Shaping a minibinder against a Sphingobium HNH protein

The starting design is a 64-residue minibinder that lays its second strand alongside a strand of its target, an HNH endonuclease signature motif containing protein from Sphingobium herbicidovorans.

Target sequence: MPNPLRTLRFQRLPHPAMRQPCIIPINIAPTKQGYVQLKRRDDEGRGKTENLHRIVYRSRKGPIPPGWEVDHICNRRACCNAEHLRCLQRLDHLRVTNRQRNAGRLEEARCYWEAHRHSRHVTGAEMGERFGASQTTGNRWIRIWKAEGCDSL

Starting binder: MKKKYDYFLNIDTINKKTGEEERAMIISDGGFLTKEQVEKLIEKAKKSPNFKKATVAKIPVERN

Predicted starting complex, target first:
Amino acid sequence: MPNPLRTLRFQRLPHPAMRQPCIIPINIAPTKQGYVQLKRRDDEGRGKTENLHRIVYRSRKGPIPPGWEVDHICNRRACCNAEHLRCLQRLDHLRVTNRQRNAGRLEEARCYWEAHRHSRHVTGAEMGERFGASQTTGNRWIRIWKAEGCDSL
Amino acid sequence: MKKKYDYFLNIDTINKKTGEEERAMIISDGGFLTKEQVEKLIEKAKKSPNFKKATVAKIPVERN
Repeated sequence: MPNPLRTLRFQRLPHPAMRQPCIIPINIAPTKQGYVQLKRRDDEGRGKTENLHRIVYRSRKGPIPPGWEVDHICNRRACCNAEHLRCLQRLDHLRVTNRQRNAGRLEEARCYWEAHRHSRHVTGAEMGERFGASQTTGNRWIRIWKAEGCDSL
Repeated sequence: MKKKYDYFLNIDTINKKTGEEERAMIISDGGFLTKEQVEKLIEKAKKSPNFKKATVAKIPVERN
């Protein structure tokens, strides 16, 4: 059964790092995460939600391989300029995001370990539990920090 | 009969006040835009004096 038509309107928004402007929807609110989503019905009439930038990518650049994600080169999540979109393998996208999160967490963990290591035995299990990692990871952190000579002389 | 393709329609116009291109994307809210709907919408859009271009996108329905 066909659904009502919808007209999406866009503004062009220059971007200092891109040759072409971003293309930003103006008559639909983005999600909390900044993506613009459309409700769609599948062939069986069930409601589905699809990100607009994925629709634009498939329309202009072709199919999205299984296990791949569409990423915004411009870092504007509402942008629908296909020239600002790229496919990344899901594992590569996850590794980049995890590296950024892990770097901040690792710095906090190092500060904690350095603050307490001289007054009591700080185990890898404690580090892992406190900072959301395994005991093995906590052990590896401590081993690396000791080897790097982060001890004061 | 189930459709194998989703249809989307982009209509580019020239804003007379600014001289800039504007884009409207016409889709089916929660469903598919039919080929017949696309054809009728293009004919309607061409009647506007601001009309510049219509681009039809045809993409396979995802089955995953």

Binder residues Arg23, Met25 and Ile27 form backbone hydrogen bonds with target Phe10, Leu8 and Arg6, while binder Phe8 and Ile59 rest against a target helix. Below, residues belong to the binder unless marked as the target's. All structures are computed, and each swap's effect is inferred from prediction rather than measured.

What happens with p.Ala24Thr and p.Gly31Lys? Ala24 grazes target Thr7, Leu8 and Arg9, and Gly31 grazes target Arg40 and Arg41. Predicted binding is weaker, so the start remains the running best. The variant has no reliable placement; lysine might repel those arginines, but either swap could be responsible.

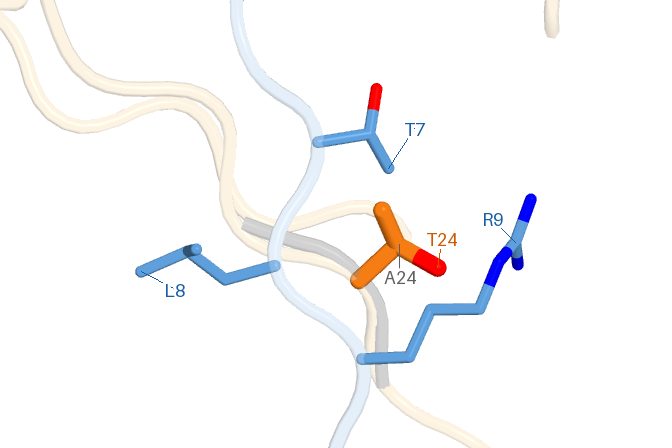
The p.Ala24Thr swap, overlaid on the earlier pose, with the old side chain gray, the new orange, and target Thr7, Leu8 and Arg9 blue. Only one of the repeated predictions is pictured each time, with dashes for its possible hydrogen bonds; the description keeps to bonds found in a majority of the models.

How does p.Ile59Lys fare? Ile59, in the third strand, leans on target Arg58 and Ser59. Predicted affinity falls, and isoleucine stays. The pose is uncertain, though a positive charge beside arginine is plausibly unwelcome.

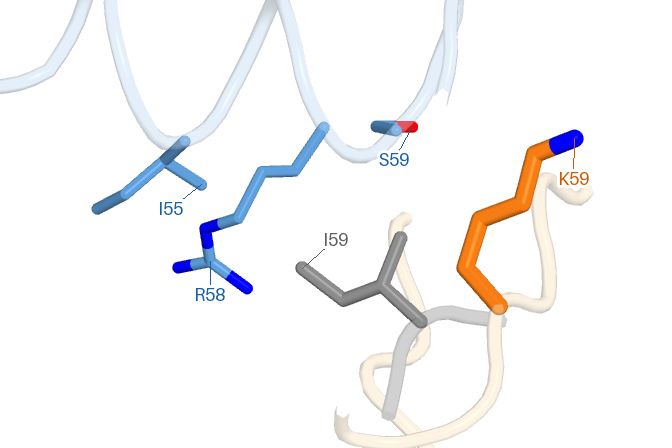
The p.Ile59Lys swap beside target Ile55, Arg58 and Ser59.

What about p.Ile27Pro with p.Glu62Asp? Besides pairing backbones, Ile27 touches target Arg6 and Leu38, while loop residue Glu62 forms a salt bridge with target Arg58. The modelled interaction gets much weaker, and both are dropped. No dependable pose emerges. Proline lacks an amide hydrogen and probably disrupts strand pairing, although the shorter aspartate may contribute.

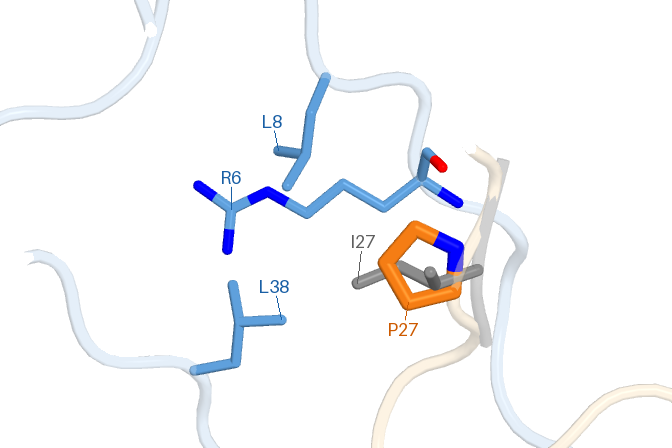
The p.Ile27Pro swap, overlaid on the earlier pose, near target Arg6, Leu8 and Leu38.

What do p.Ser28Leu and p.Thr55Arg do? Ser28, in the second strand, brushes target Asn3, Pro4 and Leu5; Thr55, in the third, has no consistent partner. Predicted binding is much stronger, making this the running best. Leu28 nestles against target Asn3 and Leu5, while Arg55 finds no steady contact. Added nonpolar packing is a likely explanation, but neither swap is tested alone.

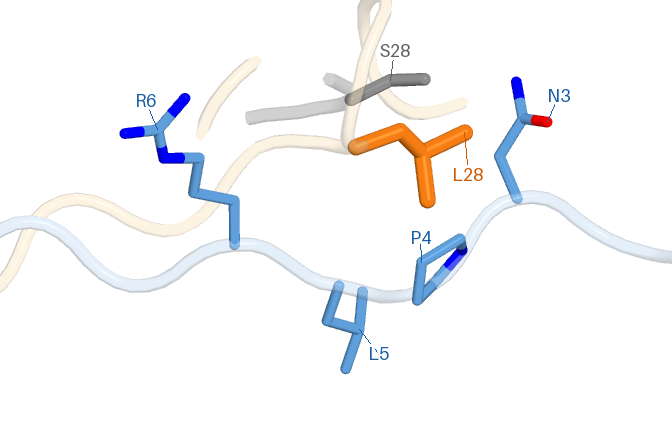
The p.Ser28Leu swap beside target Asn3 through Arg6.

How do p.Met25Phe and p.Leu41Phe compare? Met25 sits against target Leu8, Phe10 and Leu52, and Leu41, in the binder's helix, meets target Leu5. Predicted affinity is far lower, so neither is kept. The variant cannot be placed confidently; rigid rings may crowd one or both sites.

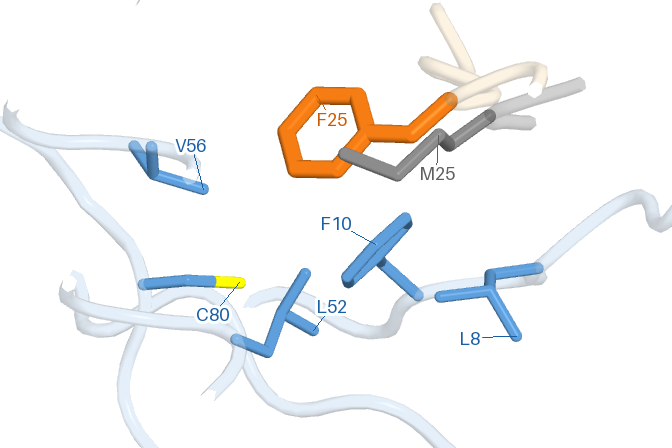
The p.Met25Phe swap among target Leu8, Phe10, Leu52, Val56 and Cys80.

What follows from p.Phe8Val and p.Leu28Tyr? Phe8, in the first strand, covers target Ile55 and Ser59, and Leu28 contacts target Asn3 and Leu5. The pair is predicted to bind far worse and is discarded. Val8 hardly reaches the helix, Tyr28 adds contact with target Pro4, and binder Met25 loses target Leu52. Lost hydrophobic packing may outweigh anything tyrosine adds.

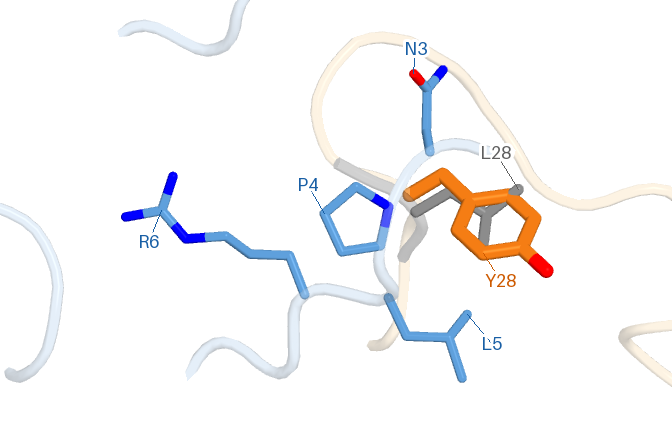
The p.Leu28Tyr swap beside target Asn3 through Arg6.

What does p.Phe32Ile change? Phe32 reaches from a loop to target Arg40 and Ile55. Predicted affinity falls sharply, and phenylalanine stays. With no trustworthy pose, one can only suggest that a broad ring spans these partners better than isoleucine.

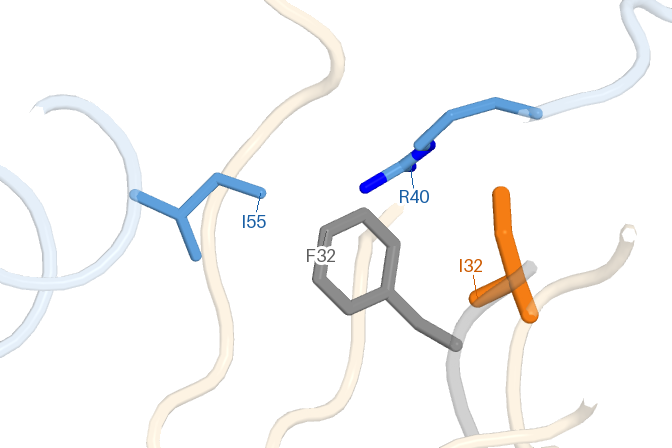
The p.Phe32Ile swap near target Arg40 and Ile55.

How about p.Ile59His and p.Glu62Tyr? Ile59 still lies against target Arg58 and Ser59, whereas Glu62 has no steady partner in the running best. Predicted binding is much weaker, and both are set aside. The placement is unreliable. As with lysine, a more polar residue 59 may fit poorly, though tyrosine could share the blame.

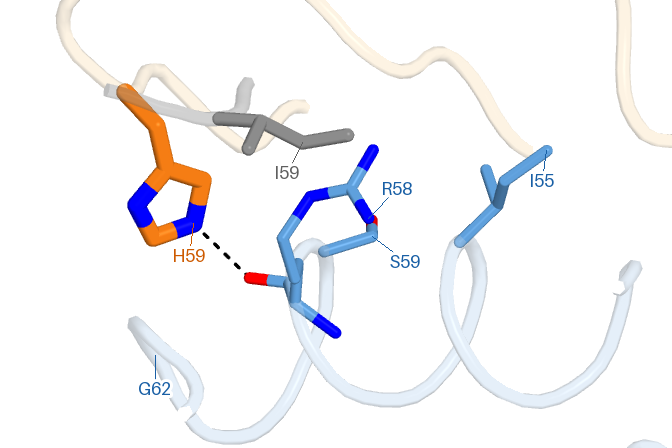
The p.Ile59His swap beside target Ile55, Arg58 and Ser59.

Where does p.Ile27Glu lead? Ile27 pairs its backbone with target Arg6. The modelled interaction gets far weaker, so isoleucine remains. No convincing pose results, and the contacts do not explain why, since glutamate can make the same backbone bond. Perhaps the site needs a nonpolar, strand-favoring residue.

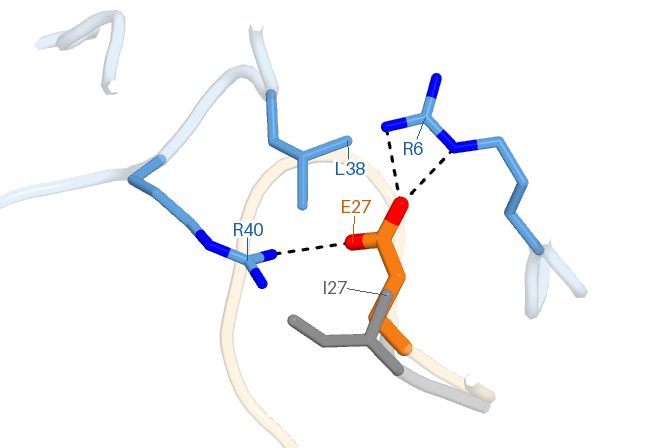
The p.Ile27Glu swap near target Arg6, Leu38 and Arg40.

What comes of p.Ala24Phe and p.Lys58Arg? Ala24 skims target Thr7 and Leu8, and third-strand Lys58 skims target Ser59. Predicted affinity rises, and both swaps join the running best. Phe24 lies against target Thr7 and Arg9, and binder Glu22 gains a salt bridge to that arginine; binder Arg58 still makes scant contact. The ring plausibly adds useful surface, but this step cannot apportion credit.

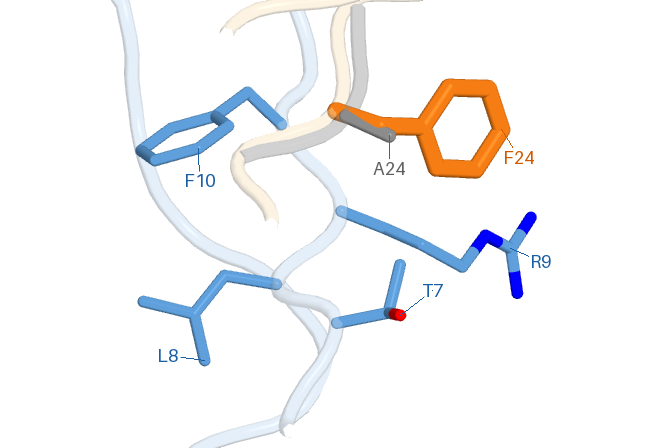
The p.Ala24Phe swap beside target Thr7 through Phe10.

Does p.Leu28Met make a difference? Leu28 rests on target Asn3 and Leu5. The variant is predicted to bind worse, and leucine is retained. Methionine touches the same partners, so contacts offer no explanation; its greater flexibility may carry a cost.

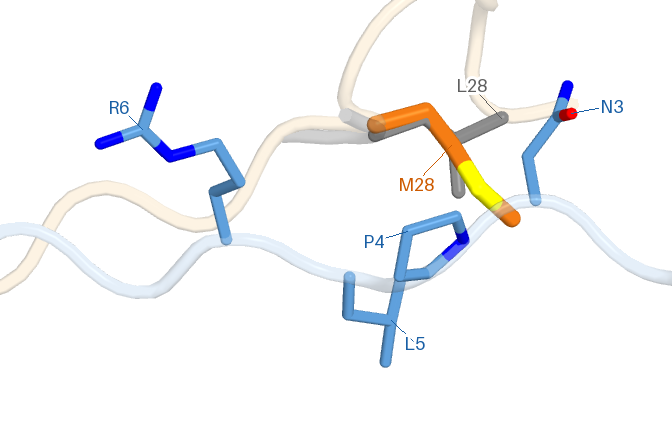
The p.Leu28Met swap beside target Asn3 through Arg6.

And p.Gly30Gln? Gly30, in a loop, shares a backbone hydrogen bond with target Arg41. Predicted affinity is essentially unchanged, and the running best stands. Gln30 also bonds to that backbone, but the binder shifts. Among other changes, Glu22 gains a hydrogen bond to target Gln11, while binder Phe8, Met25 and Leu28 lose some packing. Gains and losses may cancel.

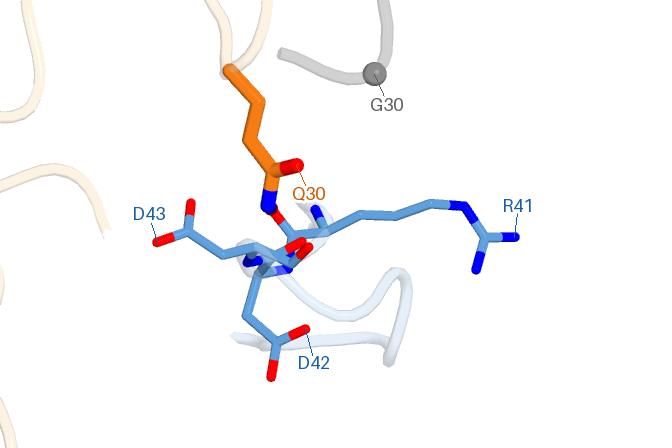
The p.Gly30Gln swap near target Arg41, Asp42 and Asp43, with the old binder overlaid on the new pose.

What results from p.Phe24Glu and p.Ile27Gln? Phe24 covers target Thr7 and Arg9, and Ile27 bonds to the backbone of target Arg6. Predicted binding is far weaker, so neither carries forward. The pose is unresolved; stripping nonpolar side chains from the pairing strand may loosen it.

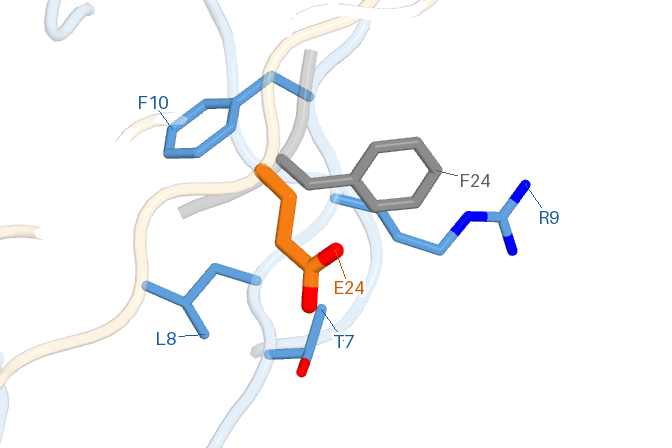
The p.Phe24Glu swap, overlaid on the earlier pose, beside target Thr7 through Phe10.

How does p.Arg23Leu turn out? Arg23 pairs backbones with target Phe10 and presses against target Phe10 and Ile23. Predicted affinity is higher, giving a new running best. Leucine preserves those contacts, probably suiting the hydrophobic patch better than a charged residue does. The gain comes despite binder Arg55 now lying near the similarly charged target Arg60.

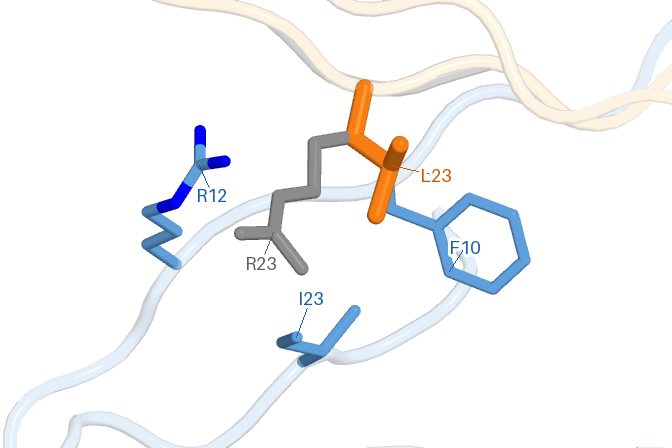
The p.Arg23Leu swap among target Phe10, Arg12 and Ile23.

What happens with p.Phe8Leu and p.Leu28Phe? Phe8 contacts target Ile55 and Ser59, and Leu28 contacts target Asn3 and Leu5. Predicted affinity falls steeply, and both are dropped. Binder Leu8 scarcely reaches the helix, Phe28 keeps only target Leu5, and neighboring binder Asp29 loses its backbone hydrogen bonds. As before, a smaller residue 8, an aromatic residue 28, or both may be at fault.

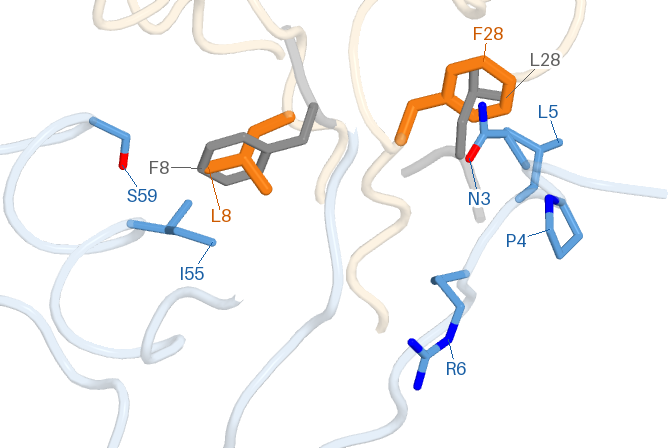
The p.Leu28Phe and p.Phe8Leu swaps with target Asn3 through Arg6, Ile55 and Ser59.

What does p.Asp29Leu do? Asp29, just past the second strand, makes backbone hydrogen bonds with target Asn3 and Pro4 and rests on the proline. The modelled interaction gets much weaker, so aspartate stays. Leu29 keeps the bond to target Asn3 but turns toward target Leu38, Arg40 and Ile55, while binder Phe24 and Met25 lose packing. Burying leucine there may pull the strand out of position.

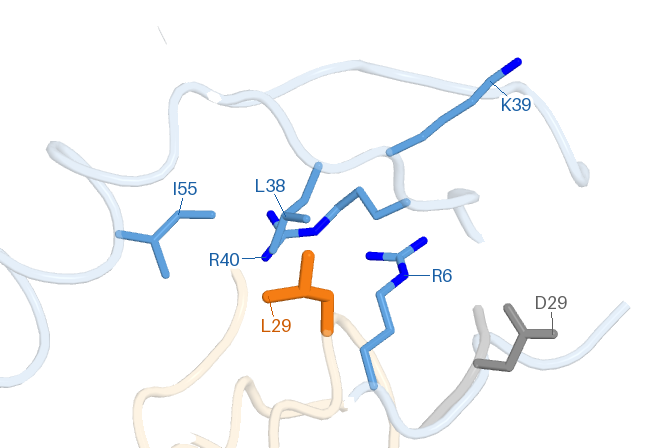
The p.Asp29Leu swap near target Leu38, Arg40 and Ile55, with the old binder overlaid on the new pose.

How does p.Asp12Gln fare? Asp12, in the first strand, forms a salt bridge with target Arg12. The variant is predicted to bind better and is kept. Gln12 instead hydrogen-bonds to target Ser152, binder Asn10 engages target Leu153, and binder Ile27 again leans on target Arg6. Holding the target's tail appears to be worth more than that salt bridge.

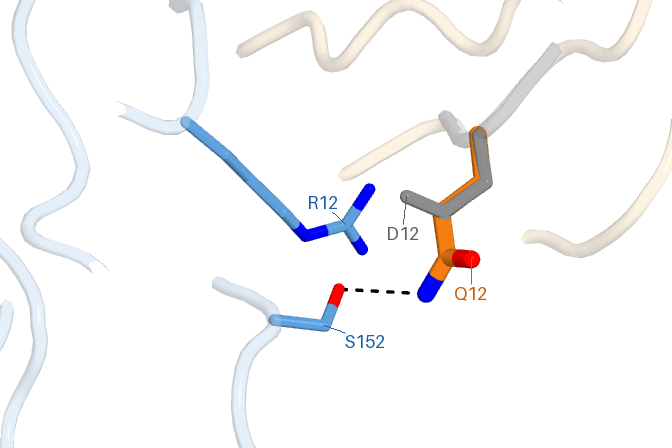
The p.Asp12Gln swap near target Arg12 and Ser152.

The overall best design carries p.Asp12Gln, p.Arg23Leu, p.Ala24Phe, p.Ser28Leu, p.Thr55Arg and p.Lys58Arg. Its predicted binding is far stronger than the start's, and its interface is modelled with confidence.

Final binder: MKKKYDYFLNIQTINKKTGEEELFMIILDGGFLTKEQVEKLIEKAKKSPNFKKARVARIPVERN

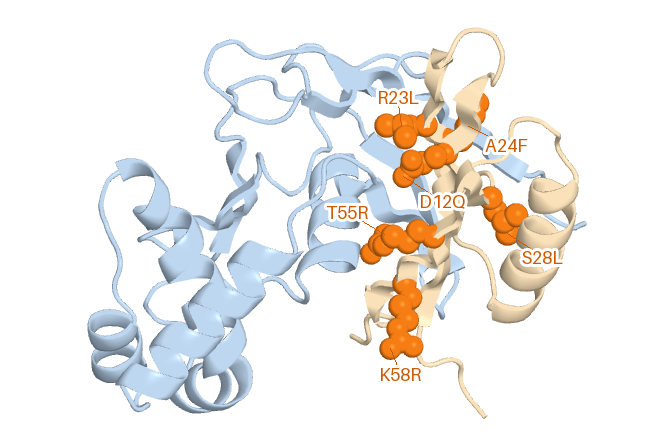
The final complex, with the target pale blue, the binder pale orange, and side chains that differ from the start as orange spheres.

Against this target, the predictions favor a strand that pairs backbones through binder positions 23, 25 and 27 and bears nonpolar side chains: Leu23, Phe24, flexible Met25, branched Ile27 and Leu28. Around it, they favor aromatic Phe8 and Phe32 and aliphatic Ile59 against the target helix, Asp29 in the loop, and the neutral amides of Asn10 and Gln12 by the target's tail. Acidic Glu21 and Glu22 complement target arginines. The preferences at positions 8, 24 and 25 are less certain because they rest on paired swaps.

The predictions argue against proline or polar residues at binder position 27, lysine at 59, methionine at 28, leucine at 29 and isoleucine at 32. More tentatively, they discourage shrinking residue 8 or placing aromatic rings at 25 and 28.